Reshaping a minibinder against VirK

The target is VirK from Pseudomonas viridiflava, and the binder is a 72-residue miniprotein. All the structures here are computer models, and each effect on binding is an estimate that no experiment has checked.

Target sequence: MVGFWLPNNPGHDWSLSLGKTLHRSDGTTSLHCWRSTAMKRYCAAFLALSLPAFAFAGDALRDQPSIIKALNTGESVSVVIDLGQCTSSIKGAEPSKTQGGKRIDAYRVTPDGMLAFSDTHFTLDRDNKPIEQFIRYRVRPDGKADFSMTTLSVPGYQQTGQPVSYDCAVGKGLSFFTAK

Starting binder: MYTAILKNKYYTFTVILDEDVEDENGNALLDYYIKDNKTGKKIFEQFDIPFIGEDFEKAALKILKMLVKIVQ

Here is the predicted structure of the unmutated complex.
Amino acid sequence: MVGFWLPNNPGHDWSLSLGKTLHRSDGTTSLHCWRSTAMKRYCAAFLALSLPAFAFAGDALRDQPSIIKALNTGESVSVVIDLGQCTSSIKGAEPSKTQGGKRIDAYRVTPDGMLAFSDTHFTLDRDNKPIEQFIRYRVRPDGKADFSMTTLSVPGYQQTGQPVSYDCAVGKGLSFFTAK
Amino acid sequence: MYTAILKNKYYTFTVILDEDVEDENGNALLDYYIKDNKTGKKIFEQFDIPFIGEDFEKAALKILKMLVKIVQ
């Protein structure tokens, strides 16, 4: 495998492993096997149940420290997205009416105190062609937030167009709730 | 099962294709992970993404490049 595809960052040693493992039916393999066993062989997608975040009445989390505290203590936190309340960061980009929600499962707090979480969507574009969207959320200590989305074509997995970016804030375009 | 794993000192990025599980259209399914190497915690995870394509290794390298951008 050629290392040209790896990030060329002299401050980091990178390693790449590619492999194939014969899958066993007895469930002794990786986490993937655990999910496969819980329902019939088809059913891994059905086990990725996320609760509808916006279906729960929960307590609003009004600032970034409160969101981080809830996440760090193991509370269920959801975000409701309304990009119509955000401002596009890219000159000339159209306003968005996109609305949505998700539960925050995996996240990190960066060394400079930013809350970071991400999402992906497999969906169809305007022309009914398959795409995969990669979404980054960043919430700063002062409550300002960034939404950005990069789209990959499927099956080619090549970036299509420029990333879509929006400037939001806690309570303005991105609203956070605990379902405790 | 196919795997592609890219790691540095701080993070491990994993793309997995499970050929034994298919969606309703017959596509095998991808999972993505990013793990913090120091804490062992997953800081990003996604399951059950349909794989459409001919070459897992080529697709996985492009997906891994995007996963690296997610932590930056």

The binder's first strand lies alongside a VirK strand, with binder Met1, Thr3, Ile5 and Lys7 making backbone hydrogen bonds to target Thr21, Gly19, Ser17 and Ser15. Its third and fourth strands rest against the surface around target Thr120, Phe122 and Phe134. The following loop reaches target Tyr157, and the binder's helix touches target residues from Trp14 to Leu152. Each mutant below makes a swap in the binder and is compared with the running best, initially this design.

Mutant 1. The swap p.Glu45Leu replaces a fourth-strand glutamate that rests against target Ala106. With it, the binder is predicted to bind much less tightly. No reliable bound arrangement emerges. A greasy side chain might seem a good neighbor for alanine, so this contact does little to explain the loss.

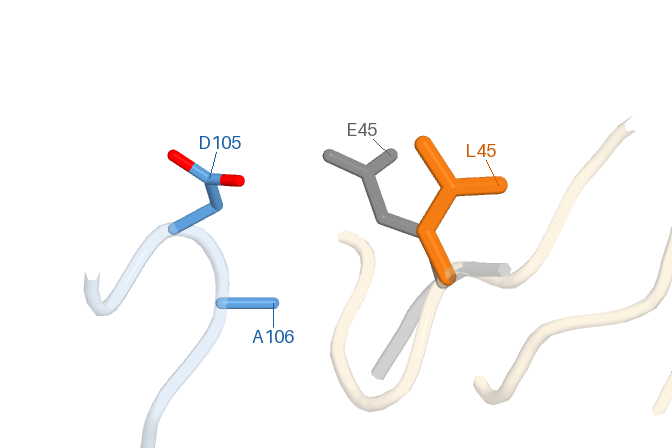
Binder p.Glu45Leu near target Asp105 and Ala106, overlaid on the earlier pose, with the old side chain gray, the new one orange and target residues blue. Throughout, dashed lines are the polar contacts of just the one model drawn; only those that persist from model to model count as bonds in the text.

Mutant 2. In the helix, p.Ile70Asn changes a residue that packs against target Ser118 and hydrogen-bonds through its backbone to Arg138. In this binder, the swap is predicted to reduce binding sharply, and the model cannot settle on a placement. Asparagine keeps the backbone groups, so the likely problem is a polar amide where a hydrocarbon used to pack.

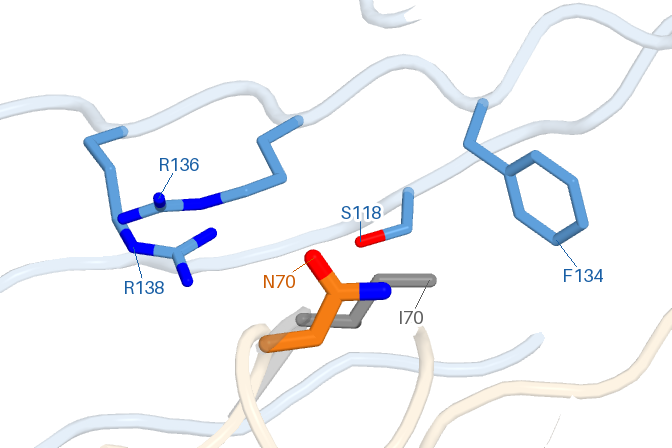
Binder p.Ile70Asn with target Ser118, Phe134, Arg136 and Arg138, overlaid on the earlier pose.

Mutant 3. The swap p.Ile5Thr sits in the first strand, where the binder's backbone pairs with target Ser17. Judged against the running best, it confers essentially no change in predicted binding. Threonine keeps the pairing, probably because it also branches close to the backbone and suits a strand. Ile5 stays.

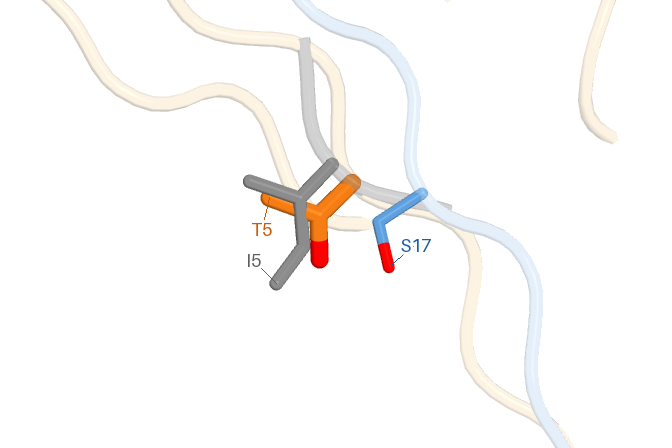
Binder p.Ile5Thr beside target Ser17.

Mutant 4. In the loop after that strand, p.Tyr10Asp replaces a ring that leans on target His12. With this swap, the modeled binder appears to bind more tightly. Asp10 has no lasting contact with VirK, so the contacts do not explain the gain. Aspartate often suits tight turns and may steady the loop. This mutant becomes the running best.

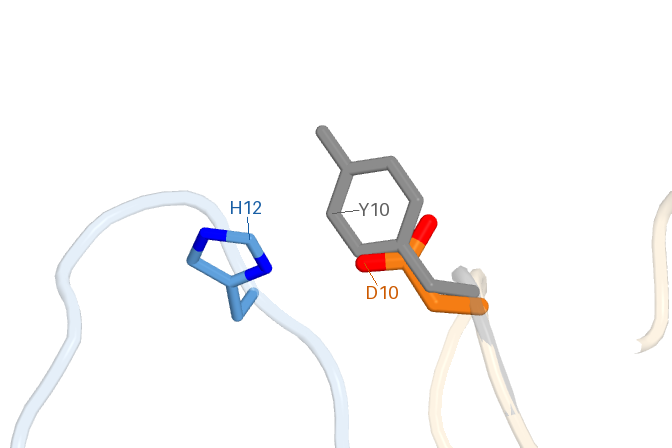
Binder p.Tyr10Asp near target His12.

Mutant 5. The swap p.Glu45Tyr puts an aromatic ring in place of the glutamate, which only grazes target Ala106 in the running best. It is predicted to reduce binding greatly, leaving no trustworthy pose. Leucine and tyrosine both remove a negative charge, so that charge may matter to the binder's fold or its attraction to VirK, though no contact shows this.

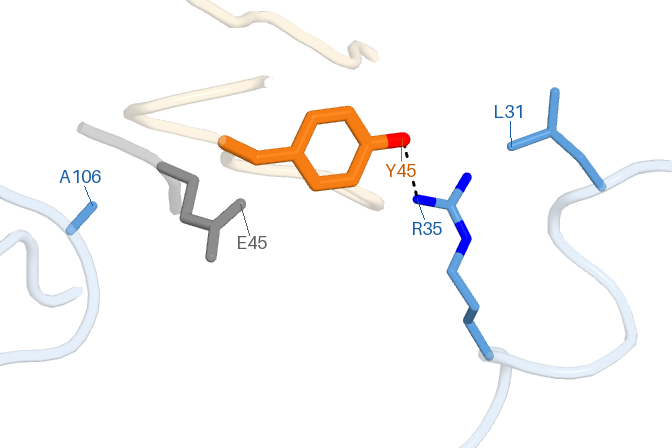
Binder p.Glu45Tyr with target Leu31, Arg35 and Ala106.

Mutant 6. On the second strand, p.Tyr11Met replaces a tyrosine that just brushes target Arg108. Judged against the running best, it confers improved binding in the prediction. Met11 packs against Arg108, perhaps because a flexible chain fits along arginine's hydrocarbon stem better than a rigid ring does. Binder Ile52, Lys69 and Ile70 gain hydrogen bonds to target Tyr157, Thr150 and Ser118, respectively. Meanwhile, binder Gln46 leaves target Thr120, and binder Lys69 and Gln72 lose backbone bonds to target Arg136 and Arg138. The running best now carries p.Tyr10Asp/p.Tyr11Met.

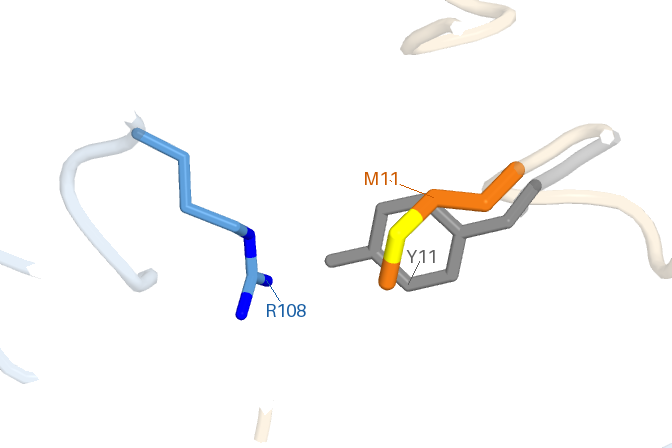
Binder p.Tyr11Met beside target Arg108.

Mutant 7. The swap p.Leu67His changes a helix leucine that packs against target Phe134. With histidine there, the binder is expected to bind far less tightly, and its position on VirK becomes uncertain. A flat, polar ring is probably a poor substitute for leucine in this oily contact.

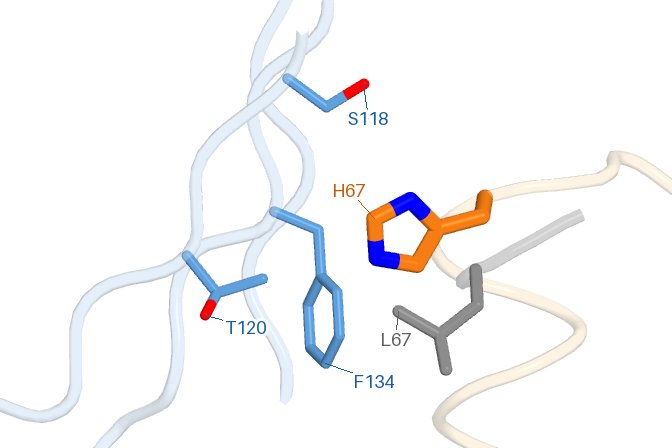
Binder p.Leu67His with target Ser118, Thr120 and Phe134, overlaid on the earlier pose.

Mutant 8. At the same spot against target Phe134, p.Leu67Ala trims the side chain to a methyl group. In this binder, that is predicted to reduce binding severely, with no dependable complex. Alanine is nonpolar and favors helices, so the two swaps together suggest that the site needs leucine's bulk as well as its greasiness.

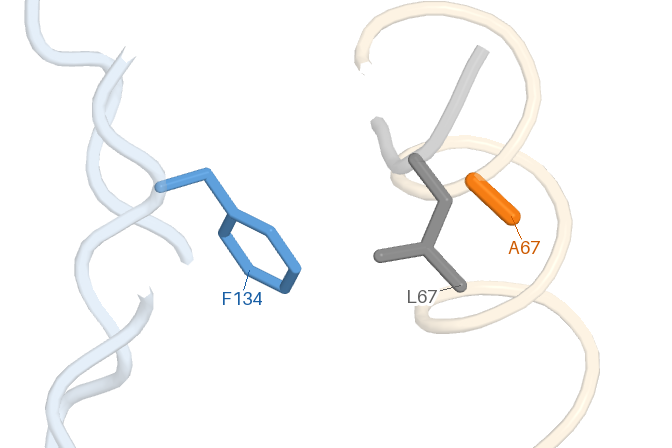
Binder p.Leu67Ala near target Phe134, overlaid on the earlier pose.

Mutant 9. In the loop before the helix, p.Phe51Glu replaces a ring that lies against target Tyr157. Judged against the running best, it confers greatly diminished binding in the model, which finds no convincing placement. Glutamate likely gives up the aromatic packing while adding a charge that is costly to shield from water.

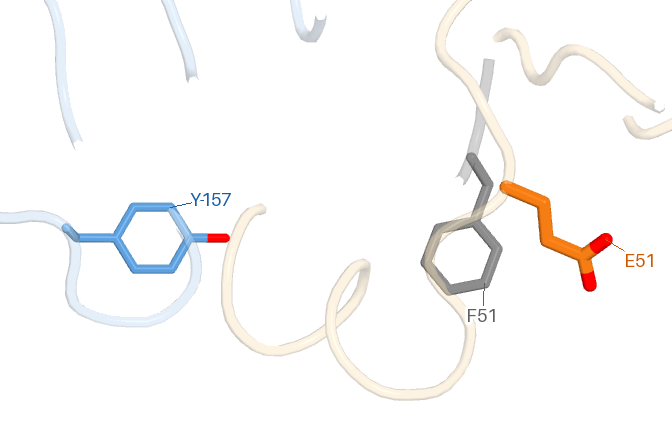
Binder p.Phe51Glu near target Tyr157.

Mutant 10. The swap p.Phe44Lys removes a fourth-strand ring that covers target Ser118, Asp119 and Thr120. With it, the modeled binder appears to bind much less tightly. Lys44 only skims Thr120, and the whole binder shifts. Binder Tyr2 loses its hydrogen bond to target Lys20, while binder Tyr32 and Ile49 stop packing against target Glu132 and Phe122. The broad ring seems to seat the binder in a way that a slender, charged chain cannot.

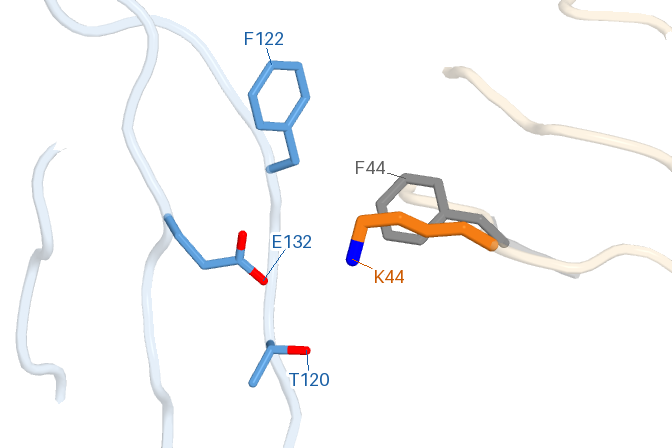
Binder p.Phe44Lys with target Thr120, Phe122 and Glu132, the old binder overlaid on the new pose.

Mutant 11. On the third strand, p.Tyr32His changes a tyrosine that packs against target Thr120, Glu132 and Phe134 and hydrogen-bonds to Glu132. The swap is predicted to reduce binding steeply, and no clear docking arrangement remains. The shorter histidine probably cannot both fill the space and reach the glutamate.

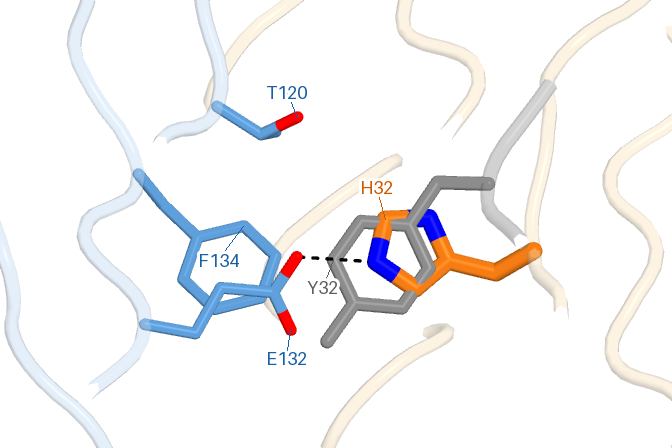
Binder p.Tyr32His with target Thr120, Glu132 and Phe134.

Mutant 12. The swap p.Gln72Arg alters the binder's last residue, which lightly touches target Arg108, Arg136 and Arg138. Judged against the running best, it confers about the same predicted binding. Arg72 makes backbone hydrogen bonds to target Arg136 and Arg138, and binder Val71 gains one to Arg138, but binder Ile52 loses its bond to target Tyr157. These changes may offset one another, and Gln72 stays.

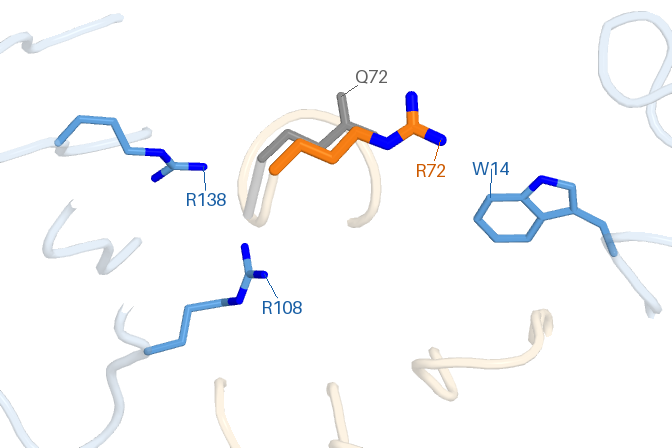
Binder p.Gln72Arg with target Trp14, Arg108 and Arg138.

Mutant 13. In the first strand, p.Leu6Val shortens a side chain that packs against target Trp14 and Leu16. With valine, the binder is expected to bind far less tightly. Val6 keeps both neighbors and also touches the target's Trp5 and Leu6, while binder Asp20 and Lys65 gain contacts with target His23 and Trp5. However, binder Ile43, Lys69 and Ile70 lose contacts with target Tyr107, Thr150 and Ile135. Valine's branch near the backbone may nudge the binder out of its seat.

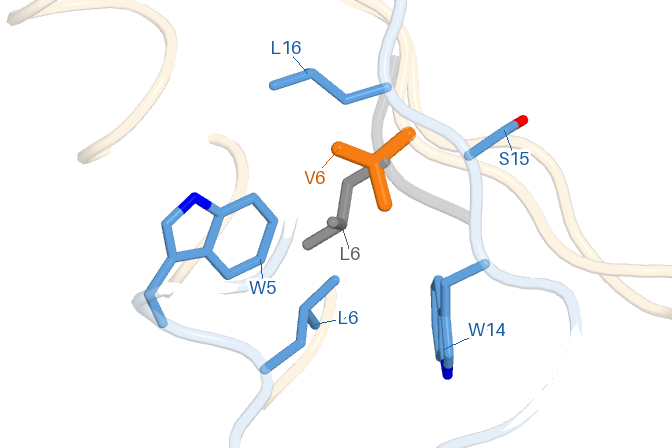
Binder p.Leu6Val with target Trp5, Leu6, Trp14 and Leu16.

Mutant 14. The swap p.Ile52Asn changes a loop residue nestled among target Phe122, Pro130, Val154 and Pro155, with its backbone hydrogen-bonded to Tyr157. In this binder, it is predicted to reduce binding heavily, and the pose becomes unreliable. Those nonpolar neighbors offer an amide little to replace the water it would shed.

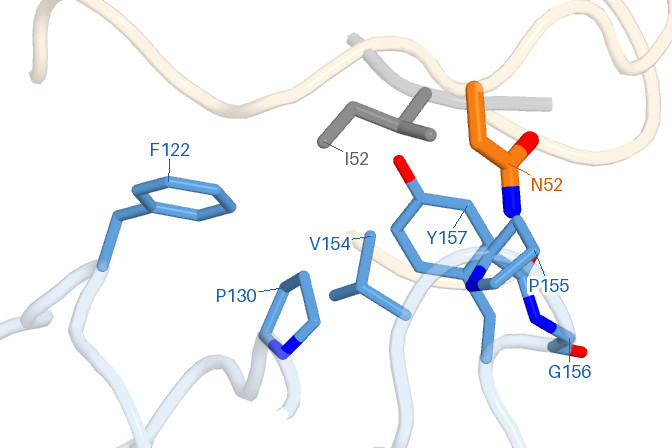
Binder p.Ile52Asn with target Phe122, Pro130, Val154, Pro155 and Tyr157, overlaid on the earlier pose.

Mutant 15. With p.Leu6Ala, the binder leucine lying against target Trp14 and Leu16 shrinks to a methyl group. Judged against the running best, this confers no appreciable change in computed binding. Ala6 touches only Trp14, and binder Lys41 takes over from Ile43 at target Tyr107, adding a hydrogen bond. Since alanine is tolerated, valine's trouble probably comes from its shape more than from lost bulk. Leu6 stays.

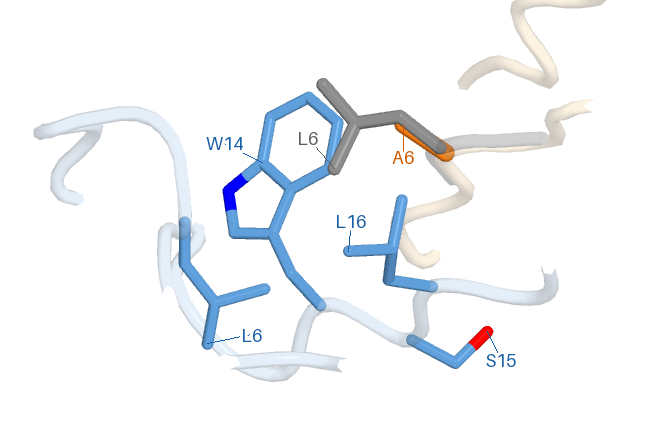
Binder p.Leu6Ala with target Leu6, Trp14, Ser15 and Leu16.

Mutant 16. The swap p.Tyr32Trp enlarges the ring that sits on target Thr120 and Phe134 and hydrogen-bonds to Glu132. With it, the binder is predicted to bind much less tightly, and no credible pose emerges. Both a smaller and a larger ring fare badly, suggesting that tyrosine's size and hydroxyl position suit this site closely.

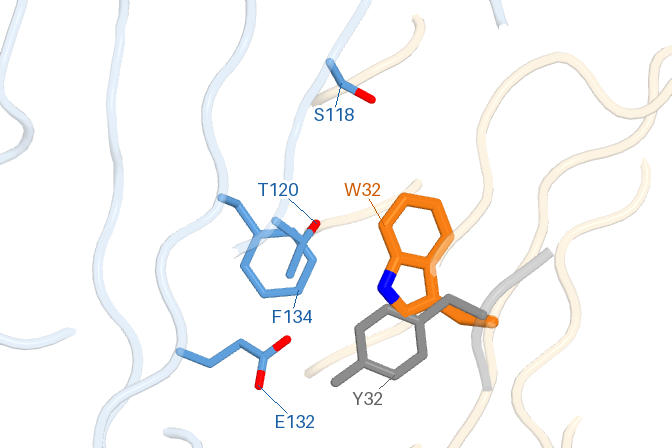
Binder p.Tyr32Trp with target Ser118, Thr120, Glu132 and Phe134.

Mutant 17. In the helix, p.Met66Phe replaces a flexible side chain packed against target Phe134, Thr150 and Leu152. The swap is predicted to reduce binding substantially. Phe66 keeps those neighbors, and binder Lys41 and Lys62 gain hydrogen bonds to target Tyr107 and the Gly156 backbone. But binder Phe51 and Ile52 lose their contacts with target Tyr157, and Ile52 also leaves target Pro155. The stiff ring may prop that loop away from VirK.

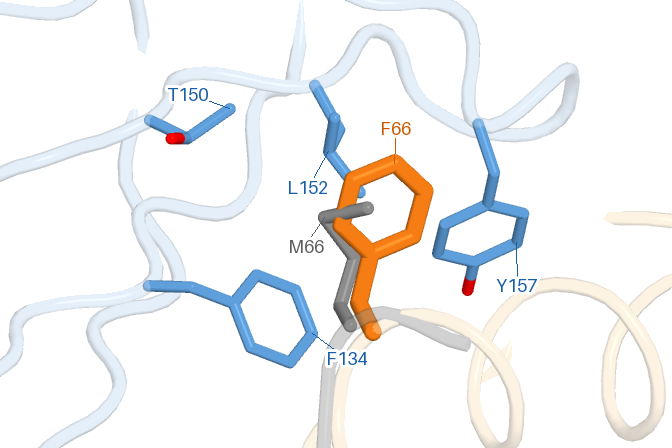
Binder p.Met66Phe with target Phe134, Thr150, Leu152 and Tyr157.

Mutant 18. The swap p.Glu19Leu changes a loop glutamate that makes only glancing contact with target Lys20. Judged against the running best, it confers far weaker predicted binding, with no well-defined placement. Lost attraction to the lysine could contribute, but so faint a contact does not explain so large an effect.

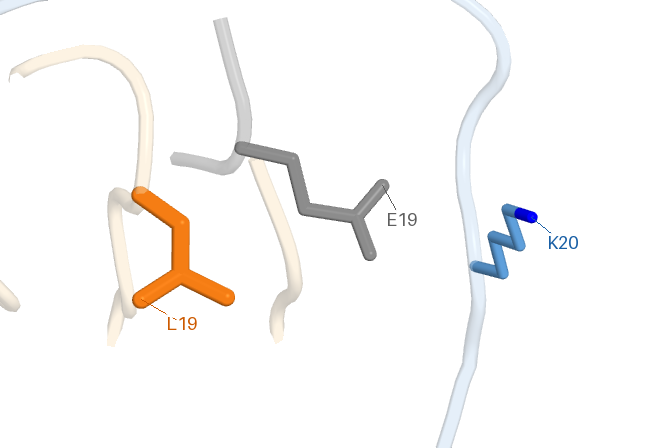
Binder p.Glu19Leu near target Lys20, overlaid on the earlier pose.

The best design overall is mutant 6, carrying p.Tyr10Asp/p.Tyr11Met. It is predicted to bind far better than the starting design, and its interface is modeled with confidence.

Final binder: MYTAILKNKDMTFTVILDEDVEDENGNALLDYYIKDNKTGKKIFEQFDIPFIGEDFEKAALKILKMLVKIVQ

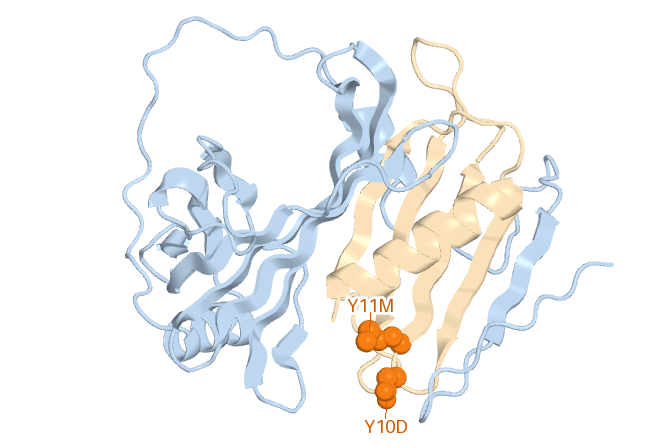
The final complex, with VirK pale blue, the binder pale orange and the changed side chains, Asp10 and Met11, as orange spheres.

The predictions favor a binder that pairs its first strand with VirK from Ser15 to Thr21 and covers the neighboring surfaces with well-fitted, mostly nonpolar side chains. Around target Ser118, Thr120 and Phe134, that means a broad ring at binder Phe44, a hydrocarbon of sufficient bulk at Leu67 and Ile70, and a flexible chain at Met66. Binder Tyr32 adds a ring that can hydrogen-bond to target Glu132. In the loop, binder Phe51 supplies an aromatic partner for target Tyr157, and binder Ile52 fills the nonpolar patch beside target Phe122.

At the edge, the models prefer aspartate to tyrosine at binder position 10, and methionine at position 11 against target Arg108. They tolerate threonine at binder position 5, alanine at 6 and arginine at 72. They disfavor polar or charged replacements at the main packing sites, a different ring at 32, phenylalanine at 66 and valine at 6. They also favor keeping binder Glu19 and Glu45 over greasier replacements, even though both hardly touch VirK.